# Mutating a minibinder against an ASCH domain-containing protein

The target is an ASCH domain-containing protein from Burkholderiaceae.

Target sequence: MSQRKLPLLEQGSPVASVLVTVSAKLIAKILSGQKRVEFRKVWPRTEVREIWFCEKGRGGVVAAKAEVVETVVTDALDAWRRFGEASGVGEFEFFNYAGSRQQIYCVALTNAETIRDTFVRDLGVSRPPQNYTYIDP

Starting binder sequence: NVEKEEFIVLALQYFLNAVRKRIKQEEREGADASDLKELIAAVRSAIAQLQKMYAKSKDPEVKAAIEELIEEMQKVLKKLQEMLAAL

The predicted pose of the binder on its target:
């Protein structure tokens, strides 16, 4: 438990950028700074430096990006206690999503910015991802 | 094992408390049928999970906690159904 995932691969591992699909409401909260943590049940094992956000229901429009400060892996109760206020989601929504999972990825965000005139195809992606996909922006 | 079962029970208690808070919010701000239906489905799913855990658990203290939690969730489910029916 004390060992961080893949800390020994810093020199030999690429730092990943990923694309995810989220609602317009959550993108707005990311851009306003109200949402500073993204909770994920499924997440890359490699270090993620940057997340690009595809807006759900808009045919692959990419509306925002943010940098990743850190990723904490912990259980659902600890995740909510530590990061729930910054998540932009309500308590019911979180526990309905996360349940009793022992591993939730808590992805801390910074430097959120609007992305304009960009579609998932511009990032080499054929369609909005279900969970996440790697990109090389 | 018993530690995993205890964690799941605790997490479902947090879930139940979150549902209770949402019910109070719906009462204050005006109930929405879509929200109530989502809450009902989530509570039913939690009860089903607890029933499966009850059947599999071998620890009397865990089984007692599960039974109590099922009772509380059934009360909340009934309340939600009454709220939906009143719309």
């Amino acid at each position: 438990m004390s060992q961080r995932k893949l800390p020994l691969l810093e020199q030999g591992s690429p730092v990943a950028s990923v694309l995810v699909t989220v609602s317009a409401k959550l993108i707005a909260k990311i851009l306003s700074g109200q949402k500073r943590v993204e909770f994920r049940k499924v997440w890359p094992r490699t270090e993620v430096r940057e997340i690009w956000f595809c807006e759900k229901g808009r045919g692959g429009v990419v509306a925002a990006k943010a940098e990743v400060v850190e990723t904490v892996v912990t259980d659902a109760l600890d995740a909510w206690r530590r990061f729930g206020e910054a998540s932009g989601v309500g308590e019911f929504e979180f526990f309905n999503y996360a349940g009793s999972r022992q591993q939730i990825y808590c992805v801390a965000l910074t430097n959120a910015e609007t992305i304009r005139d960009t579609f998932v195809r511009d990032l080499g992606v054929s369609r909005p991802p279900q969970n996440y996909t790697y990109i090389d922006p | 094992n018993v530690e995993k079962e205890e964690f799941i029970v605790l997490a479902l208690q947090y879930f139940l408390n979150a549902v209770r808070k949402r019910i109070k919010q719906e009462e204050r701000e005006g109930a929405d049928a879509s929200d109530l239906k989502e809450l009902i489905a989530a509570v039913r799913s939690a009860i089903a999970q607890l029933q499966k855990m009850y059947a599999k658990s071998k620890d009397p203290e865990v089984k007692a906690a599960i039974e109590e939690l099922i009772e509380e969730m059934q009360k909340v489910l009934k309340k939600l159904q009454e709220m939906l029916a009143a719309l």

Every structure and every change in binding described here comes from computer prediction, not from laboratory measurement.

## Step 1: F15E and Q49N

With F15E and Q49N together, the modelled interface deteriorates sharply. F15, on the binder's first helix, rests against the target's F92 and F95, while Q49, on the second helix, only grazes the target's S100. The variant has no reliable pose, so its contacts cannot be read. Placing a charged glutamate against aromatic rings is the likelier problem, though the two mutations are not tested separately.

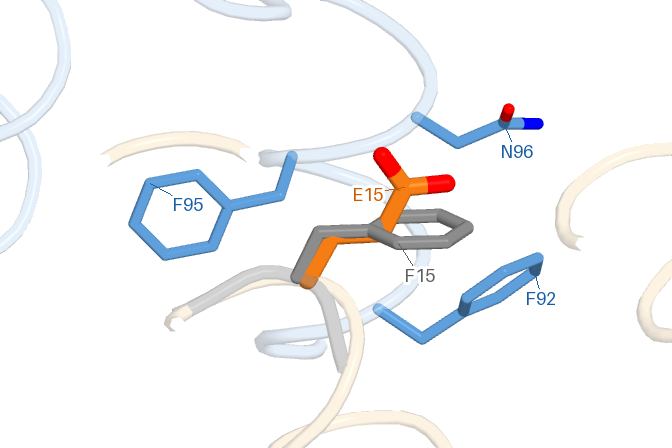
F15E laid onto the earlier design's pose near the target's F92, F95 and N96, with the old side chain in gray, the new one in orange and target residues in blue. The close-ups each come from a single predicted structure, whose polar contacts are dashed; only those that persist from model to model count as bonds in the text.

## Step 2: V76T

V76T ranks about the same as the starting design. This position lies on the binder's third helix, where neither valine nor the similarly shaped threonine makes steady contact with the target. The added hydroxyl has no evident effect, and V76 stays.

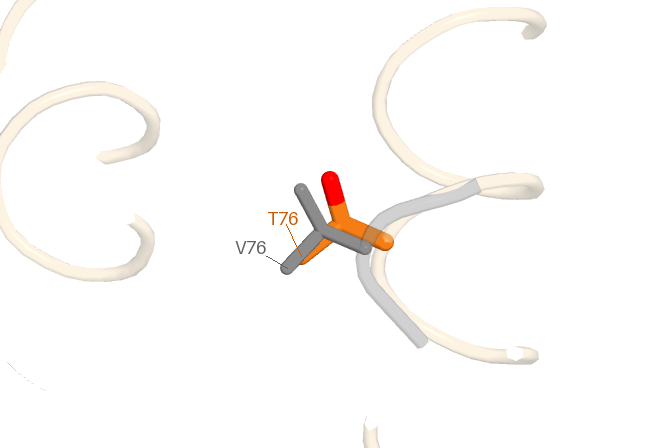
V76T, with no target residue close enough to be drawn.

## Step 3: I8V

Computed binding holds level with I8V. The isoleucine on the first helix touches the target's loop residue S100, and valine, one carbon shorter, still reaches it. That carbon seems dispensable, but removing it gains nothing, so I8 remains.

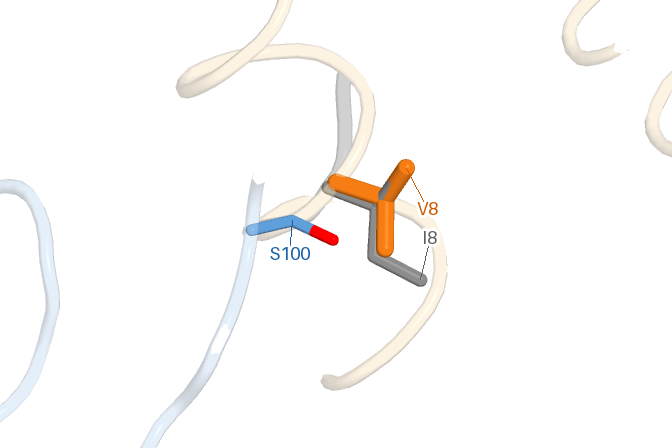
I8V beside the target's S100.

## Step 4: F7N

The F7N variant ranks far lower. The binder's F7 lies across the target's D75, L77 and S100, whereas the small, polar asparagine only brushes D75 and Q102. Elsewhere, the binder's K4 meets Q102, and its Y14 and Q49 form hydrogen bonds with R81 and S100, while its R22 loses a salt bridge to E93. The new contacts apparently cannot replace a broad hydrophobic ring over L77, and the mutation is dropped.

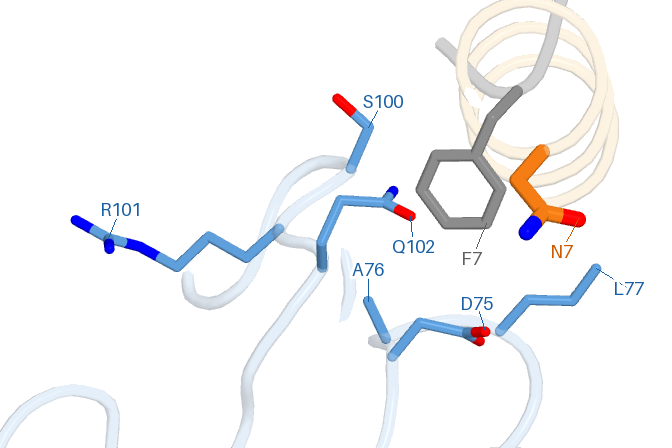
F7N among the target's D75, L77, S100 and Q102.

## Step 5: A18G

A18G improves the modelled interface. Alanine's methyl group on the first helix sits against the target's E91 and F92, and glycine hardly touches either. However, the binder's A11 now reaches the target's F95, and its Y14 reaches W80. Glycine usually costs a helix some stability, but here removing the methyl may let the helix settle more snugly along the target. This variant becomes the best design so far.

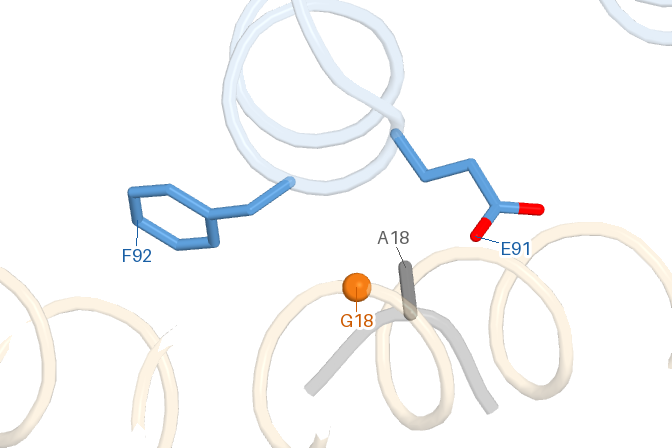
A18G next to the target's E91 and F92.

## Step 6: N17F

Computed binding goes down steeply with N17F. In the best design so far, the binder's N17 forms a hydrogen bond with the target's E91. Phenylalanine cannot make that bond, and the variant yields no trustworthy pose. A plausible reading is that the glutamate needs a polar partner here and is poorly served by a bulky nonpolar ring. N17 is retained.

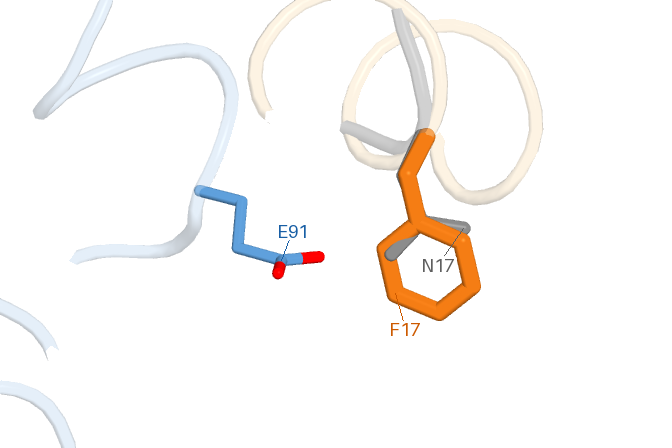
N17F laid onto the earlier design's pose, beside the target's E91.

## Step 7: K4R

With K4R, the design ranks higher. The lysine near the start of the first helix has no lasting contact with the target, but arginine forms hydrogen bonds with S100, including its backbone. The charge is unchanged, so the gain probably comes from arginine's longer reach and its guanidinium group, which offers hydrogen bond donors in several directions. R4 joins G18 in the best design so far.

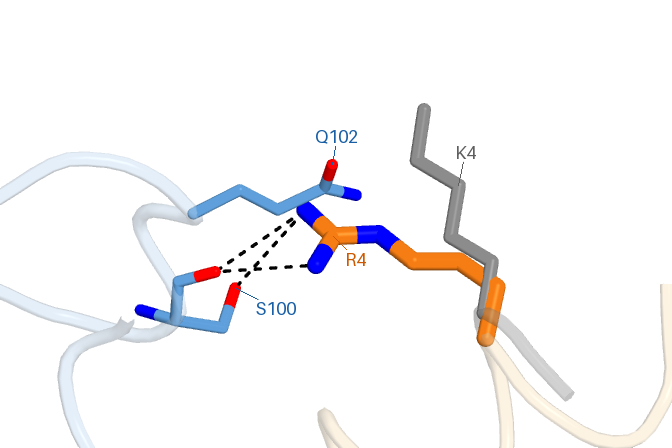
K4R near the target's S100 and Q102.

## Step 8: Y14H and F15L

The modelled interface improves when Y14H and F15L are made together. The binder's Y14 lies against the target's L77, W80 and F95 and has a hydrogen bond to R81. The smaller histidine keeps only F95 from that set, but adds a hydrogen bond to E91. Next door, leucine covers the same target residues as F15: F92, F95 and N96.

Histidine may suit a spot between an aromatic ring and a carboxylate, while leucine preserves the hydrophobic contact with less bulk. Neither mutation can be credited alone, and both are carried forward.

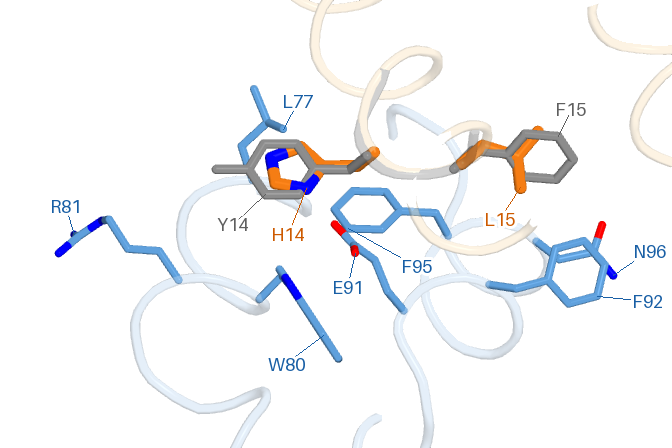
Y14H and F15L with the target's L77, W80, R81, E91, F92, F95 and N96.

## Step 9: F7D and L10F

Combining F7D with L10F sends computed binding far down. Aspartate at binder position 7 still touches the target's L77 but gives up D75 and S100, and phenylalanine at position 10 meets L77 much as leucine does. The binder's R4 also loses its hydrogen bonds to S100, and its R22 loses contact with F92.

Aspartate brings a negative charge near the target's D75 and, like asparagine in step 4, takes away the ring. That makes F7D the stronger suspect, although L10F may contribute. Neither is kept.

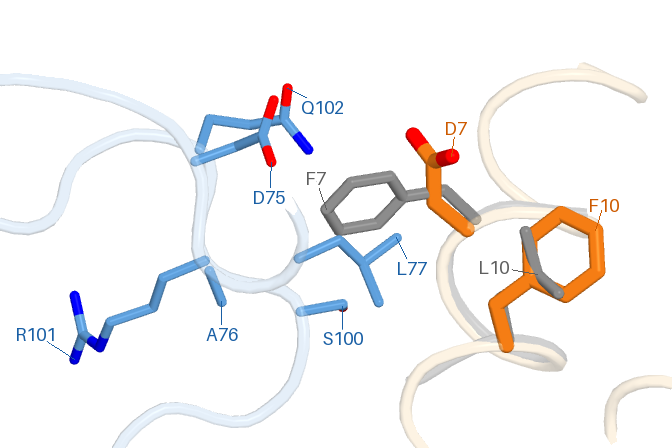
F7D and L10F near the target's D75, L77 and S100.

## Step 10: L39Y

L39Y leaves the ranking essentially unchanged. From the binder's second helix, leucine and tyrosine both lean on the target's F92, although with tyrosine the binder's R22 no longer touches that ring. There seems to be room for a larger side chain but no reward for it, so L39 stays.

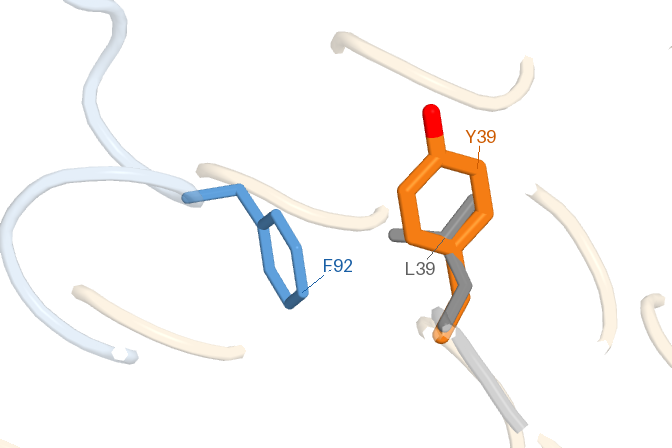
L39Y against the target's F92.

## Step 11: N17R and K21Y

The pair N17R and K21Y makes no clear difference to the modelled interface. At binder position 17, arginine stays against the target's E91 and replaces the hydrogen bond with a salt bridge. One helical turn along, K21 gives up its own salt bridge to E91, and tyrosine finds no steady partner. The positive charge has in effect moved, so a gain may be offsetting a loss. Unlike phenylalanine in step 6, arginine still gives E91 a polar partner. The pair is not adopted.

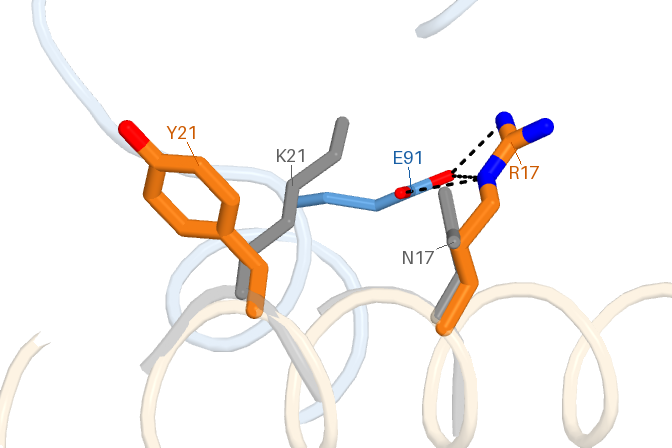
N17R and K21Y beside the target's E91.

## Step 12: A11Y

A11Y makes the modelled interface much worse. The binder's A11 fits against the target's F95 and S100. Tyrosine keeps both and adds G99, and the binder's V43 now reaches F92, but R4 loses its hydrogen bonds to S100 and R22 parts from F92. The large ring probably acts as a wedge where the helix lies close to the target, so its added contact comes at the expense of the overall fit. Alanine remains.

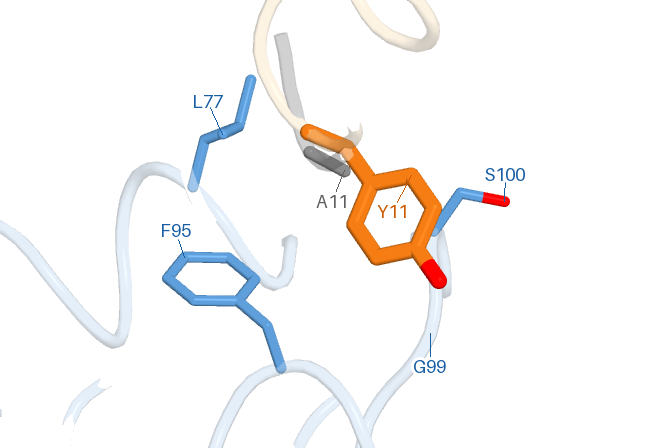
A11Y among the target's L77, F95, G99 and S100.

## Step 13: H14Q and G18A

Together, H14Q and G18A rank lower than the best design so far. Glutamine touches the target's L77 and F95 but lacks histidine's hydrogen bond to E91, while the restored alanine again meets E91 and F92. The binder's F7 gains contact with R101 and Q102, yet R4 loses its bonds to S100 and A11 leaves F95.

Because A11 gained that contact with glycine in step 5, the returning methyl may be shifting the helix back. The missing bond to E91 could matter as well, and the pair is set aside.

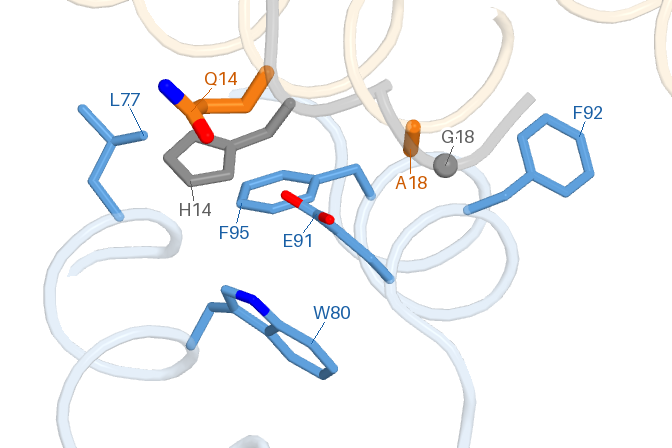
H14Q and G18A near the target's L77, E91, F92 and F95.

## Step 14: H14V

On its own, H14V lowers computed binding by a wide margin. Valine touches the target's E91 and F95, but its side chain cannot form a hydrogen bond. The binder's A11 picks up L77, while N17 sits less closely against E91 and R22 loses F92. Tyrosine, histidine and glutamine all offer more reach and a polar group, which suggests that a short, branched, nonpolar residue is a poor match here. H14 is kept.

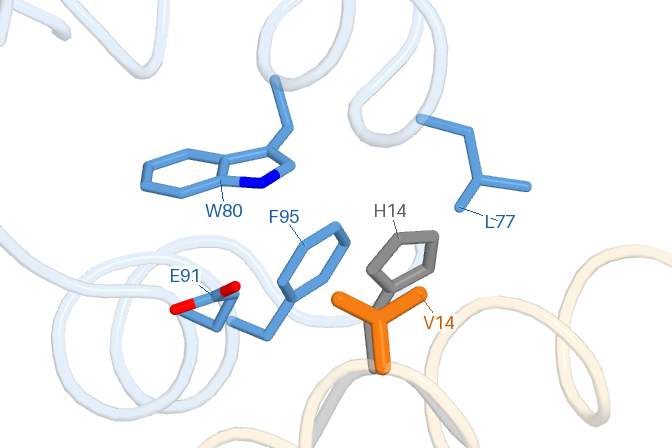
H14V with the target's L77, W80, E91 and F95.

## Step 15: R22N

After R22N, the design ranks about where it did. Toward the end of the first helix, the binder's R22 lies against the target's F92, which the shorter asparagine only skims. This contact appears to be of little value, so its loss in steps 9, 12 and 14 is unlikely to explain those declines. R22 stays in place.

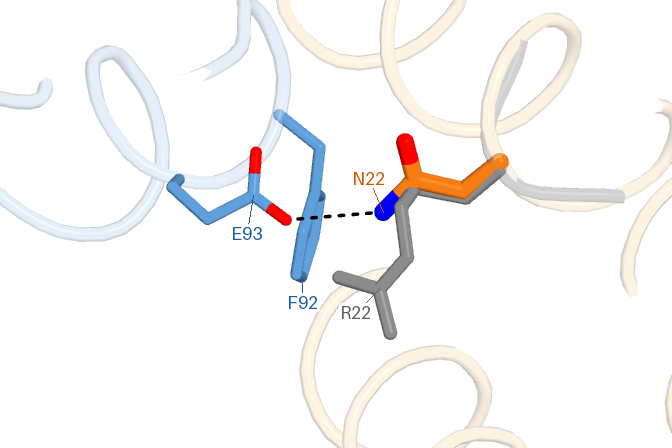
R22N near the target's F92 and E93.

## Step 16: Q25K and S34E

Computed binding scarcely moves with Q25K and S34E. The positions lie on the binder's first and second helices, respectively, and neither has steady contact with the target before or after mutation. The new charges seem too remote from the interface to matter, and they are not carried forward.

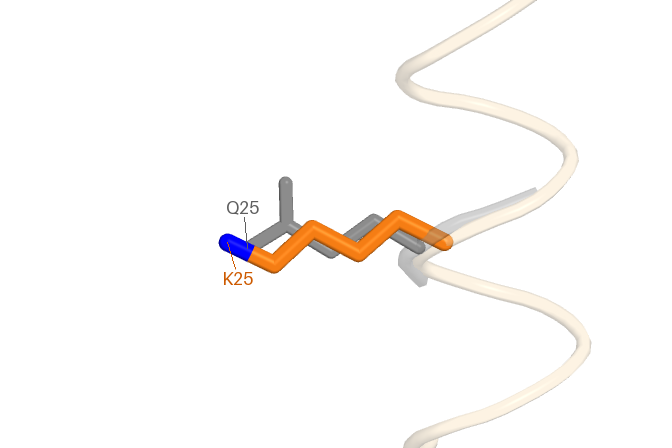
Q25K, with no target residue close enough to be drawn.

## Step 17: L39M

The modelled interface is neither better nor worse with L39M. The flexible methionine takes over leucine's contact with the target's F92, and the binder's R22 loses touch with that ring, as it does with L39Y. The position appears to accept sizeable hydrophobic side chains of varied shape. L39 is retained.

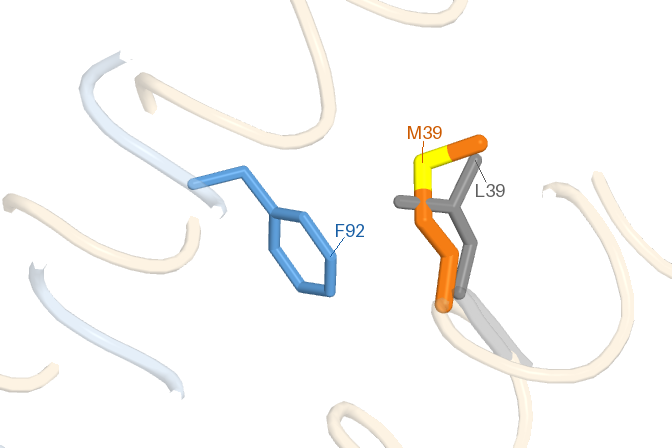
L39M against the target's F92.

## The resulting design

The best design overall is the one from step 8, carrying K4R, Y14H, F15L and A18G. It ranks far higher than the starting design, and its interface is predicted with confidence.

Final binder sequence: NVEREEFIVLALQHLLNGVRKRIKQEEREGADASDLKELIAAVRSAIAQLQKMYAKSKDPEVKAAIEELIEEMQKVLKKLQEMLAAL

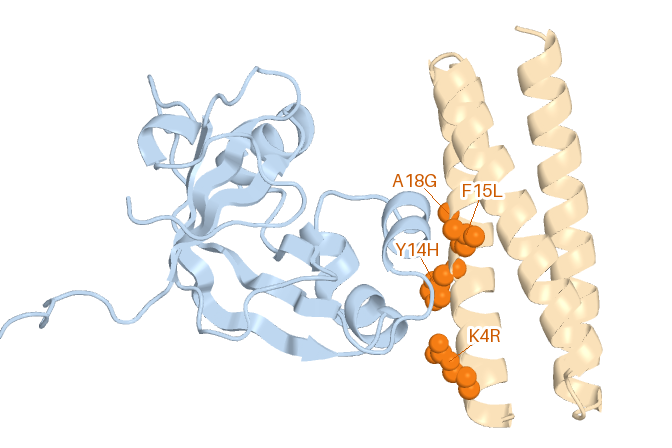
The whole final complex, with the target in pale blue, the binder in pale orange and the side chains that differ from the start as orange spheres.

## What this target wants from a binder

The predictions favor a helix laid closely along the target's L77, F95 and F92, with polar partners for S100 and E91. The binder's first helix carries most of this interface, while E38, L39 and A42 on the second help surround F92.

At the S100 end, the models prefer arginine to lysine at binder position 4 and a large hydrophobic ring at position 7, supported by aliphatic side chains at 8 and 10. In the middle, they favor a small residue at 11 and glycine over alanine at 18. Position 15 appears to need a hydrophobic side chain, such as leucine or phenylalanine, against F92 and F95, with V19 also meeting F92. Around E91, the favored arrangement is histidine at 14, a hydrogen bond donor at 17 and a nearby positive charge, supplied here by K21.

The predictions argue against a small polar or acidic residue at 7, a bulky ring at 11, valine at 14, phenylalanine at 17 and, probably, an acid at 15. Positions 8, 22 and 39 tolerate the substitutions tried, as do 25, 34 and 76 away from the interface, but none shows a gain in computed binding.